# Substitutions in a nanobody against an Anaerococcus DNA-packaging protein

Target, a DNA-packaging protein from Anaerococcus: MKNAEKIDSLTTLVKQREGILNSVQDEYIKAIVEGVIKELEKQHGISVNLDDMDIFMLIVDMASFRYSNRDSIEGFPKHLEYRLRNFYINKSNDIEGE

Starting nanobody, numbered sequentially along the chain: QVQLQESGGGLVQAGGSLRLSCAASGSISSNDTMGWYRQAPGKQRELVAVILVDFTMYADSVKGRFTISRDNAKNTVYLQMDSLRPEDTAVYYCNARIVRGGYYEYWGQGTQVTVSS

Predicted complex (target, then binder):
């Protein structure tokens, strides 16, 4: 499956998680998905392989969270940021941390 | 608070079938992610199948043999396992991930599946 098709799948899953039935926000949600991928690669040093089920579903969770909090002035709550950081450390670039 | 209870594990001969069930209690909906993981002796826990609404995804090792499904009326997720092989032997765990109101992850206690040759 091409990466473009997998990004479309991720976008659809965020819509399904949030109960969105129309396509009005598709480009906005896709941008959130792409932003999460860039965040994982650039800020957390995680090599994103969209064929990896764990990474694929992590992107869905992160993008869903960002969509649900799109009207917030602040980023992730400190509690969620701490939990996601611990998750990333356990799944990071270290081969033993798989 | 969510509690997950697996059932349906057991001993089966290669080529046979089993159906695992995961009954969820508490505040979980079809818009939350549920899935099955497994852990064989001496190996790391691996994700086998996930379901979110009508989306499903499977590990390559089980595609075409395993089917995840959900009965929303019973708040229960199933894993139908067909054409079982000895390498499918593991403890199977149900998992739920909820992103509403934060990030929450729940695990069942596991059910043993043993596939004999």
């Amino acid at each position: 499956m091409k990466n473009a098709e997998k990004i479309d799948s991720l976008t659809t899953l965020v819509k399904q998680r949030e109960g969105i039935l129309n396509s009005v926000q598709d480009e906005y949600i896709k941008a959130i998905v792409e932003g999460v991928i860039k965040e994982l690669e650039k800020q957390h040093g995680i090599s994103v392989n969209l064929d990896d089920m764990d990474i694929f579903m992590l992107i869905v969770d992160m993008a869903s969270f960002r969509y649900s909090n799109r009207d917030s002035i602040e980023g992730f709550p400190k509690h969620l940021e701490y939990r996601l950081r611990n998750f990333y450390i356990n799944k990071s670039n270290d081969i033993e941390g798989e | 608070q969510v509690q997950l209870q697996e059932s349906g594990g057991g001993l089966v001969q290669a080529g046979g079938s089993l159906r695992l069930s995961c009954a969820a209690s508490g505040s979980i909906s079809s818009n939350d992610t549920m899935g099955w993981y497994r852990q064989a002796p001496g190996k790391q826990r691996e994700l086998v199948a996930v379901i979110l609404v009508d989306f499903t995804m499977y590990a390559d090792s089980v595609k075409g043999r395993f089917t995840i499904s959900r009965d929303n009326a019973k708040n229960t997720v199933y894993l139908q396992m067909d054409s079982l092989r000895p390498e499918d032997t593991a403890v199977y765990y149900c998992n739920a991930r909820i992103v509403r109101g934060g990030y929450y992850e729940y695990w069942g206690q596991g059910t043993q599946v043993t596939v004999s040759s």

All structures and binding effects here were computed and would need experimental confirmation.

## Step 1: leucine 52 to glutamate

The starting design served as the first baseline. Its Leu52, in CDR2, lay against the target's Leu13 and Arg17. With glutamate there, predicted binding suffered. No reliable binding mode emerged, so the cause was uncertain, though in this setting a charge may have been a poor exchange for hydrophobic contact.

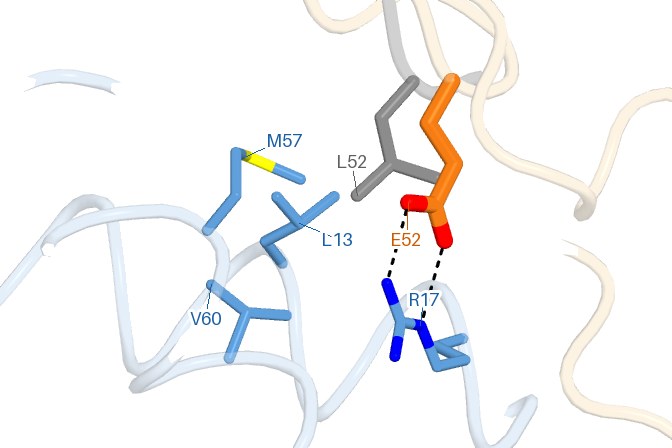
Leucine 52 to glutamate, with the old side chain gray, the new one orange, and target residues Leu13, Arg17, Met57 and Val60 blue. Dashes in these pictures mark polar contacts in a single prediction; the text goes by what most predictions agree on, which may be fewer bonds.

## Step 2: threonine 33 to isoleucine

Thr33, in CDR1, hydrogen-bonded to the target's Arg17. The isoleucine variant was predicted to bind about equally well and was not kept. Ile33 rested against the target's Arg17 and Met57, and a backbone hydrogen bond to Arg17 passed from the binder's Asn31 to its Arg97. Added packing seemed to roughly offset the lost hydroxyl.

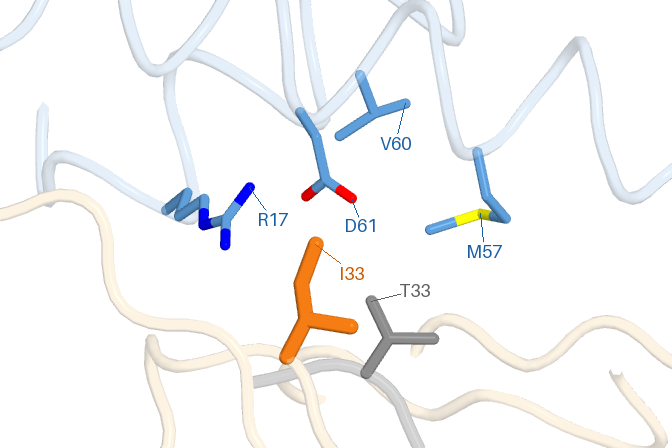
Threonine 33 to isoleucine, near target Arg17, Met57, Val60 and Asp61.

## Step 3: threonine 33 to tryptophan and valine 99 to methionine

Thr33, with its bond to the target's Arg17, was replaced together with Val99 of CDR3, which touched the target's Asp61 and Phe65. The pair was favorable for predicted binding and became the baseline.

Trp33 covered the target's Met57 and Val60 and hydrogen-bonded to Asp61, while Met99 kept contact with Asp61. The binder's Arg97 moved its salt bridge from Asp61 to Asp54. An indole offers a broad nonpolar face and an NH donor, a plausible match for hydrophobic residues beside a carboxylate, but the gain could not be assigned to either substitution alone.

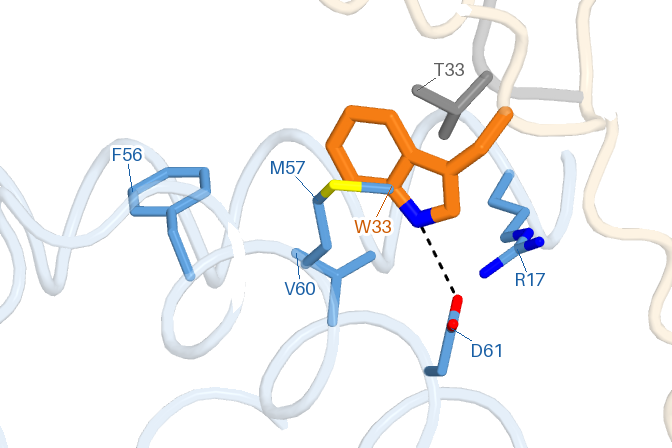
Threonine 33 to tryptophan, among target Arg17, Phe56, Met57, Val60 and Asp61.

## Step 4: tyrosine 103 to lysine

In the new baseline, Tyr103 of CDR3 lay against the target's His79, Leu80 and Arg83, hydrogen-bonding to His79 through its backbone and also to Arg83. With lysine, predicted affinity stayed flat, and the baseline stood. Lys103 made no lasting contact with the target, suggesting that the tyrosine's interactions were worth less than they looked.

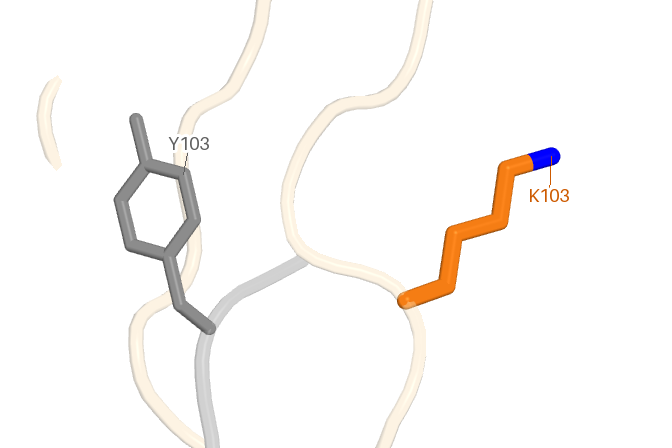
Tyrosine 103 to lysine, with the old binder overlaid on the new pose and no target residue near enough to draw.

## Step 5: phenylalanine 55 to valine and tyrosine 103 to proline

Phe55, in CDR2, bridged the target's Leu13 and Phe56, while Tyr103 met the patch around His79. Modelled binding suffered with the two substitutions, and both were dropped.

Val55 reached only Leu13, Pro103 had no stable partner, and the nanobody shifted on the target. Since lysine had been tolerated at 103, I suspected the missing ring at 55, although proline could also have distorted CDR3.

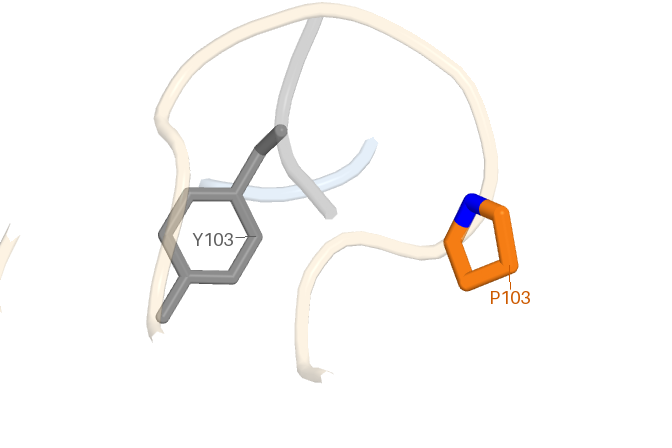
Tyrosine 103 to proline, with the old binder overlaid on the new pose and no target residue within drawing range.

## Step 6: phenylalanine 55 to tryptophan and tyrosine 103 to isoleucine

The same binder residues were changed, Phe55 on the target's Leu13 and Phe56, and Tyr103 on its His79, Leu80 and Arg83. The prediction was for a poorer binder, so the baseline held.

Trp55 retained the phenylalanine's partners, whereas Ile103 touched only His79. The larger ring may have fitted less well, or the β-branched isoleucine may have suited the loop poorly; this step could not separate the two.

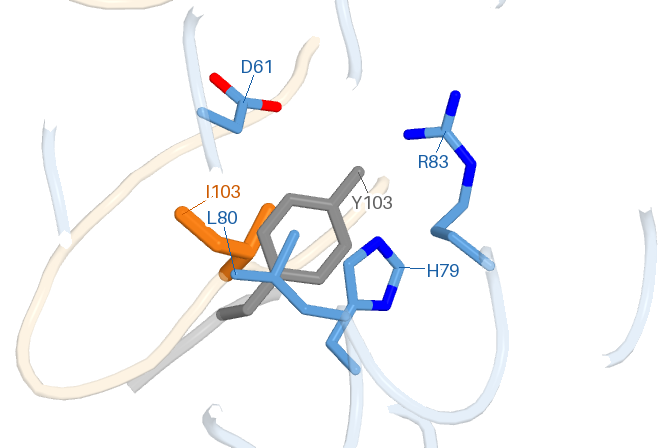
Tyrosine 103 to isoleucine, near target Asp61, His79, Leu80 and Arg83.

## Step 7: tryptophan 33 to tyrosine and methionine 99 to alanine

Trp33 sat on the target's Met57 and Val60 and bonded to Asp61, which Met99 also touched. Replacing both was strongly unfavorable for predicted binding, and the pair was discarded.

The variant could not be placed on the target with confidence. Both side chains had shrunk, and tyrosine holds its donor in a different place from tryptophan, so the fit around Asp61 may have been lost through either substitution or both.

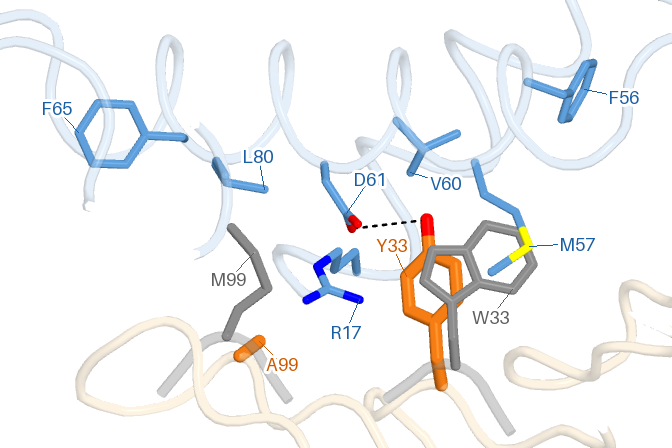
Tryptophan 33 to tyrosine and methionine 99 to alanine, with target residues including Met57, Val60, Asp61 and Phe65.

## Step 8: phenylalanine 55 to valine

This time Phe55, spanning the target's Leu13 and Phe56, was changed alone. Predicted affinity went down, and the phenylalanine stayed.

Val55 again touched Leu13 but fell short of Phe56. The binder's Met57 also lost the target's Asp51, and Arg97 lost its salt bridge to Asp54. The ring therefore seemed to help seat the wider interface, and valine alone could have explained the decline in step 5.

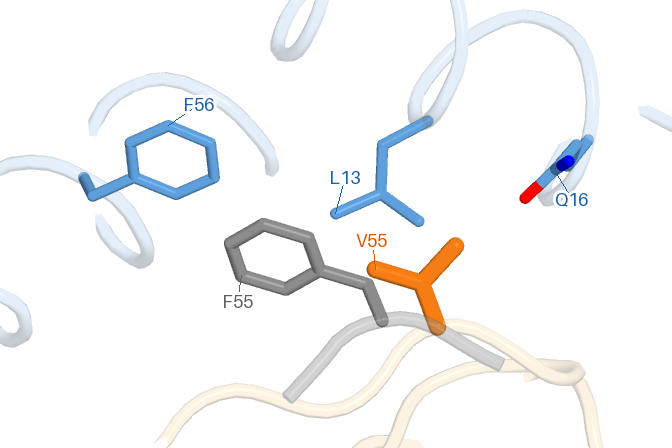
Phenylalanine 55 to valine, beside target Leu13, Gln16 and Phe56.

## Step 9: tyrosine 58 to phenylalanine

Tyr58, in CDR2, only grazed the target's Met53. Removing its hydroxyl left computed binding essentially unaffected, and the substitution was not adopted. Phe58 made the same glancing contact, so the hydroxyl probably contributed little.

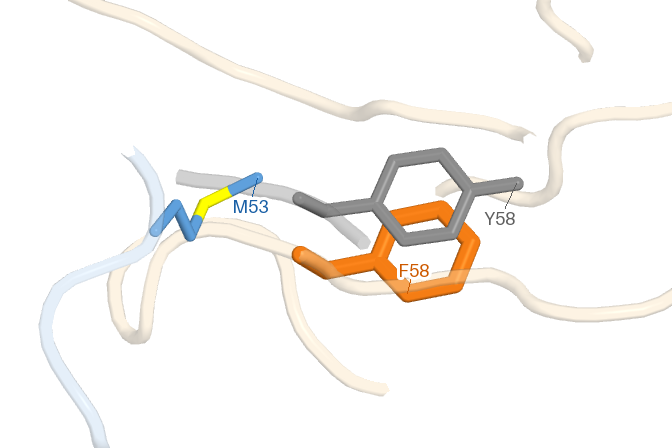
Tyrosine 58 to phenylalanine, next to target Met53.

## Step 10: methionine 57 to arginine

The binder's Met57, in CDR2, nestled against the target's Asp51, Met53 and Phe56. The arginine variant was predicted to be a far worse binder and was set aside.

No dependable pose was found. Although Asp51 offered an opposite charge, the methionine's other partners were hydrophobic, and burying a guanidinium group against them probably cost more than a salt bridge could repay.

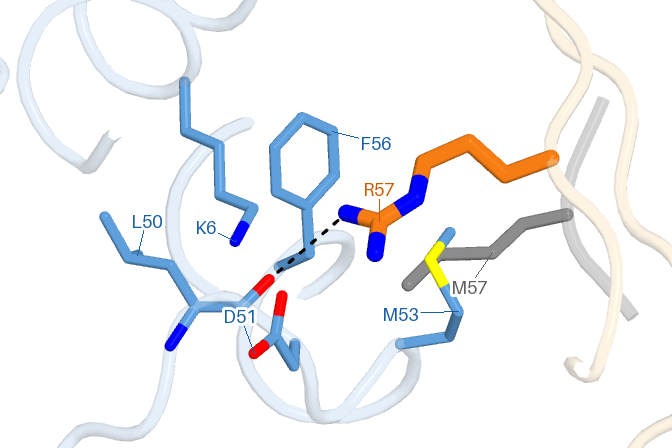
Binder methionine 57 to arginine, near target Lys6, Leu50, Asp51, Met53 and Phe56.

## Step 11: leucine 52 to arginine

In this baseline, Leu52 merely brushed the target's Leu13, Arg17 and Val60. Arginine was unfavorable for modelled binding and was not retained.

Arg52 packed against Leu13 and Arg17 and hydrogen-bonded to the Leu13 backbone, but it brought a positive charge close to that of Arg17. The binder's Asn31 also lost its packing on Arg17. Repulsion likely outweighed the closer contact.

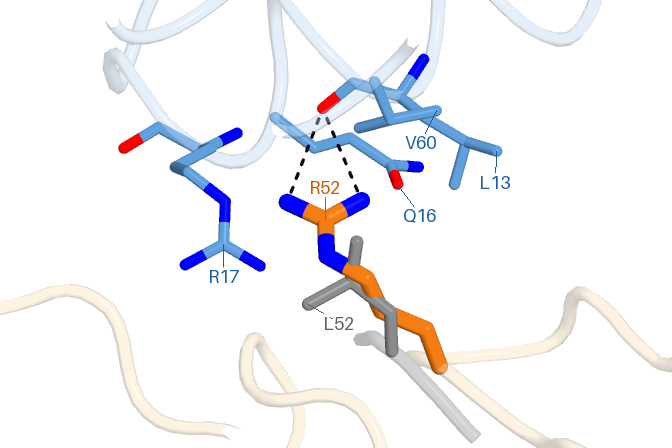
Leucine 52 to arginine, facing target Leu13, Gln16, Arg17 and Val60.

## Step 12: asparagine 31 to glutamate

Asn31, in CDR1, leaned on the target's Arg17 and bonded to it through the backbone. With glutamate, predicted affinity was about level, leaving the baseline unchanged. Glu31 kept the backbone bond, which needs no particular side chain, but lost the packing and formed no salt bridge. Simply putting an acid near Arg17 was apparently not enough.

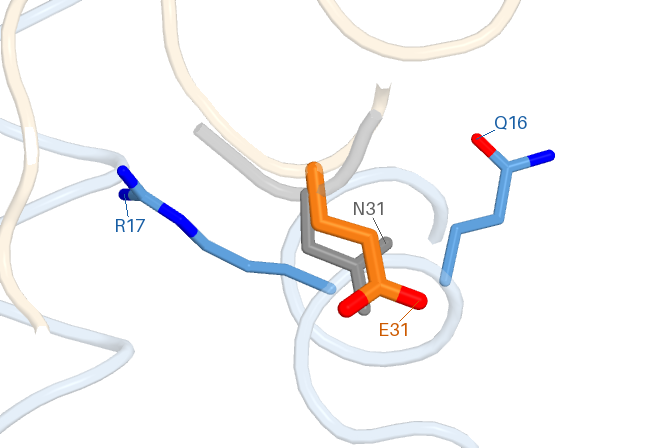
Asparagine 31 to glutamate, beside target Gln16 and Arg17.

## Step 13: leucine 52 to glutamate

The substitution from step 1 was repeated, now with Trp33 and Met99 present and Leu52 only loosely touching the target's Leu13, Arg17 and Val60. Predicted binding improved, and this became the baseline.

Glu52 lay along Leu13 and Arg17 and formed a salt bridge with the latter. Trp33 gained the target's Leu13 and Phe55 gained its Ser9, though the bond from Trp33 to Asp61 was absent in this model.

The contrast with arginine pointed to charge complementarity, while the contrast with step 1 showed that context mattered. In the starting design, Leu52 had packed more firmly and Thr33 had already engaged Arg17. The substitutions of step 3 may have made the leucine dispensable and freed Arg17 for a new partner.

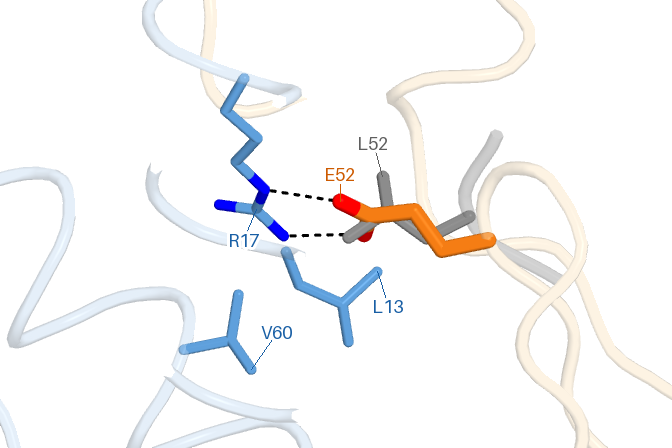
Leucine 52 to glutamate, facing target Leu13, Arg17 and Val60.

## Step 14: phenylalanine 55 to methionine

Phe55 now contacted the target's Ser9, Leu13 and Phe56. With methionine, the prediction was for a much weaker binder, and the baseline was kept. There was no trustworthy pose to inspect, but hydrophobicity alone seemed insufficient here. A flexible chain probably could not reproduce the packing of a flat, rigid ring.

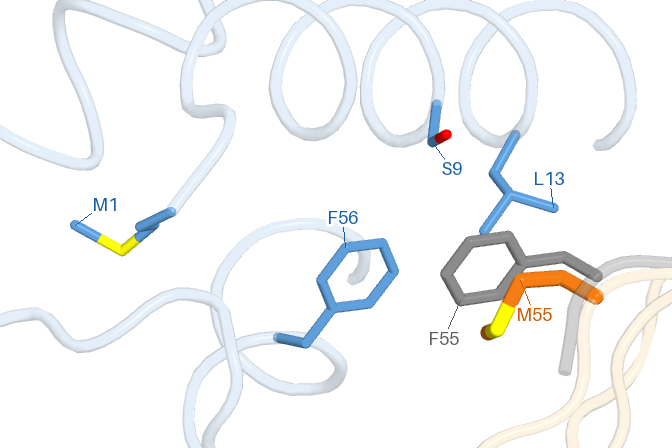
Phenylalanine 55 to methionine, near target Met1, Ser9, Leu13 and Phe56.

## Step 15: valine 50 to isoleucine

Val50, in CDR2, rested on the target's Met53 and Met57. Isoleucine was favorable for predicted binding and was carried into the baseline.

Ile50 had the same partners, and the binder's Met99 lost a contact with the target's Leu80, so the contacts did not explain the gain. The extra carbon may simply have filled the space against the methionines more snugly.

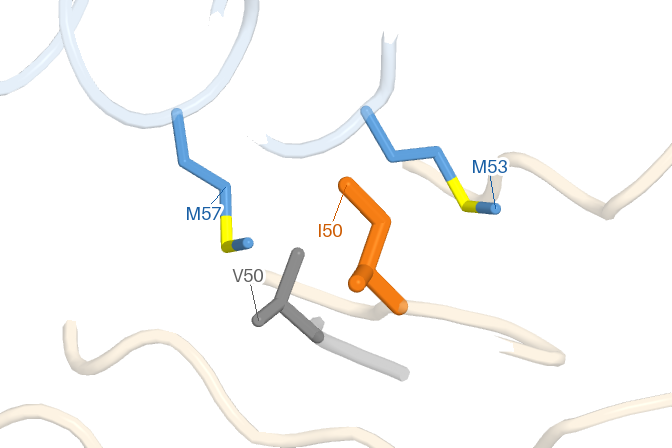
Valine 50 to isoleucine, against target Met53 and Met57.

## Step 16: glycine 102 to leucine

Gly102, in CDR3, had no consistent contact with the target. With leucine, computed affinity hardly moved, and the glycine stayed. Leu102 just skimmed the target's His79 and Met99 regained Leu80, peripheral contacts that seemed to add little.

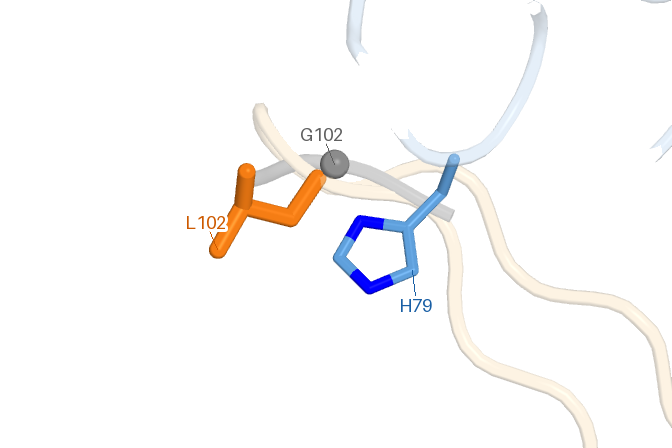
Glycine 102 to leucine, near target His79, with the old binder overlaid on the new pose.

## The final design

The best design came from step 15 and carried four substitutions: threonine 33 to tryptophan, valine 50 to isoleucine, leucine 52 to glutamate and valine 99 to methionine. It was predicted to bind far better than the start, with moderate confidence in the interface. In its model, Trp33 touched the target's Leu13, Phe56, Met57 and Val60 and again bonded to Asp61.

Final sequence: QVQLQESGGGLVQAGGSLRLSCAASGSISSNDWMGWYRQAPGKQRELVAIIEVDFTMYADSVKGRFTISRDNAKNTVYLQMDSLRPEDTAVYYCNARIMRGGYYEYWGQGTQVTVSS

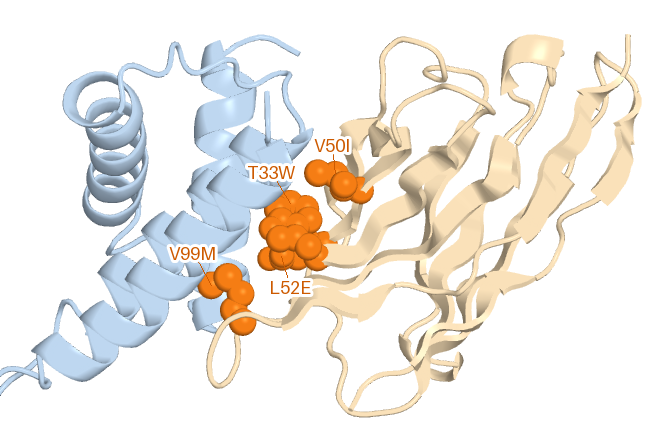
The final complex, with the target pale blue, the binder pale orange, and side chains that differ from the start as orange spheres.

## What this target wants from a binder

The predictions favored close nonpolar packing on the helical surface formed by the target's Leu13, Met53, Phe56, Met57 and Val60. On the binder, that meant phenylalanine at 55, isoleucine at 50, methionine at 57, and tryptophan at 33 together with methionine at 99, a pair never tested apart. At the edges, the best model paired charges: binder Glu52 with target Arg17, and binder Arg97 with target Asp54. The glutamate helped only once Trp33 and Met99 were in place.

The predictions argued against arginine at binder positions 52 or 57, giving up the ring at 55, and shrinking 33 and 99 together. Single substitutions at 31, 58, 102 and 103 made little difference, so the modelled gains lay in the fit of the hydrophobic center and the charge pairing beside it.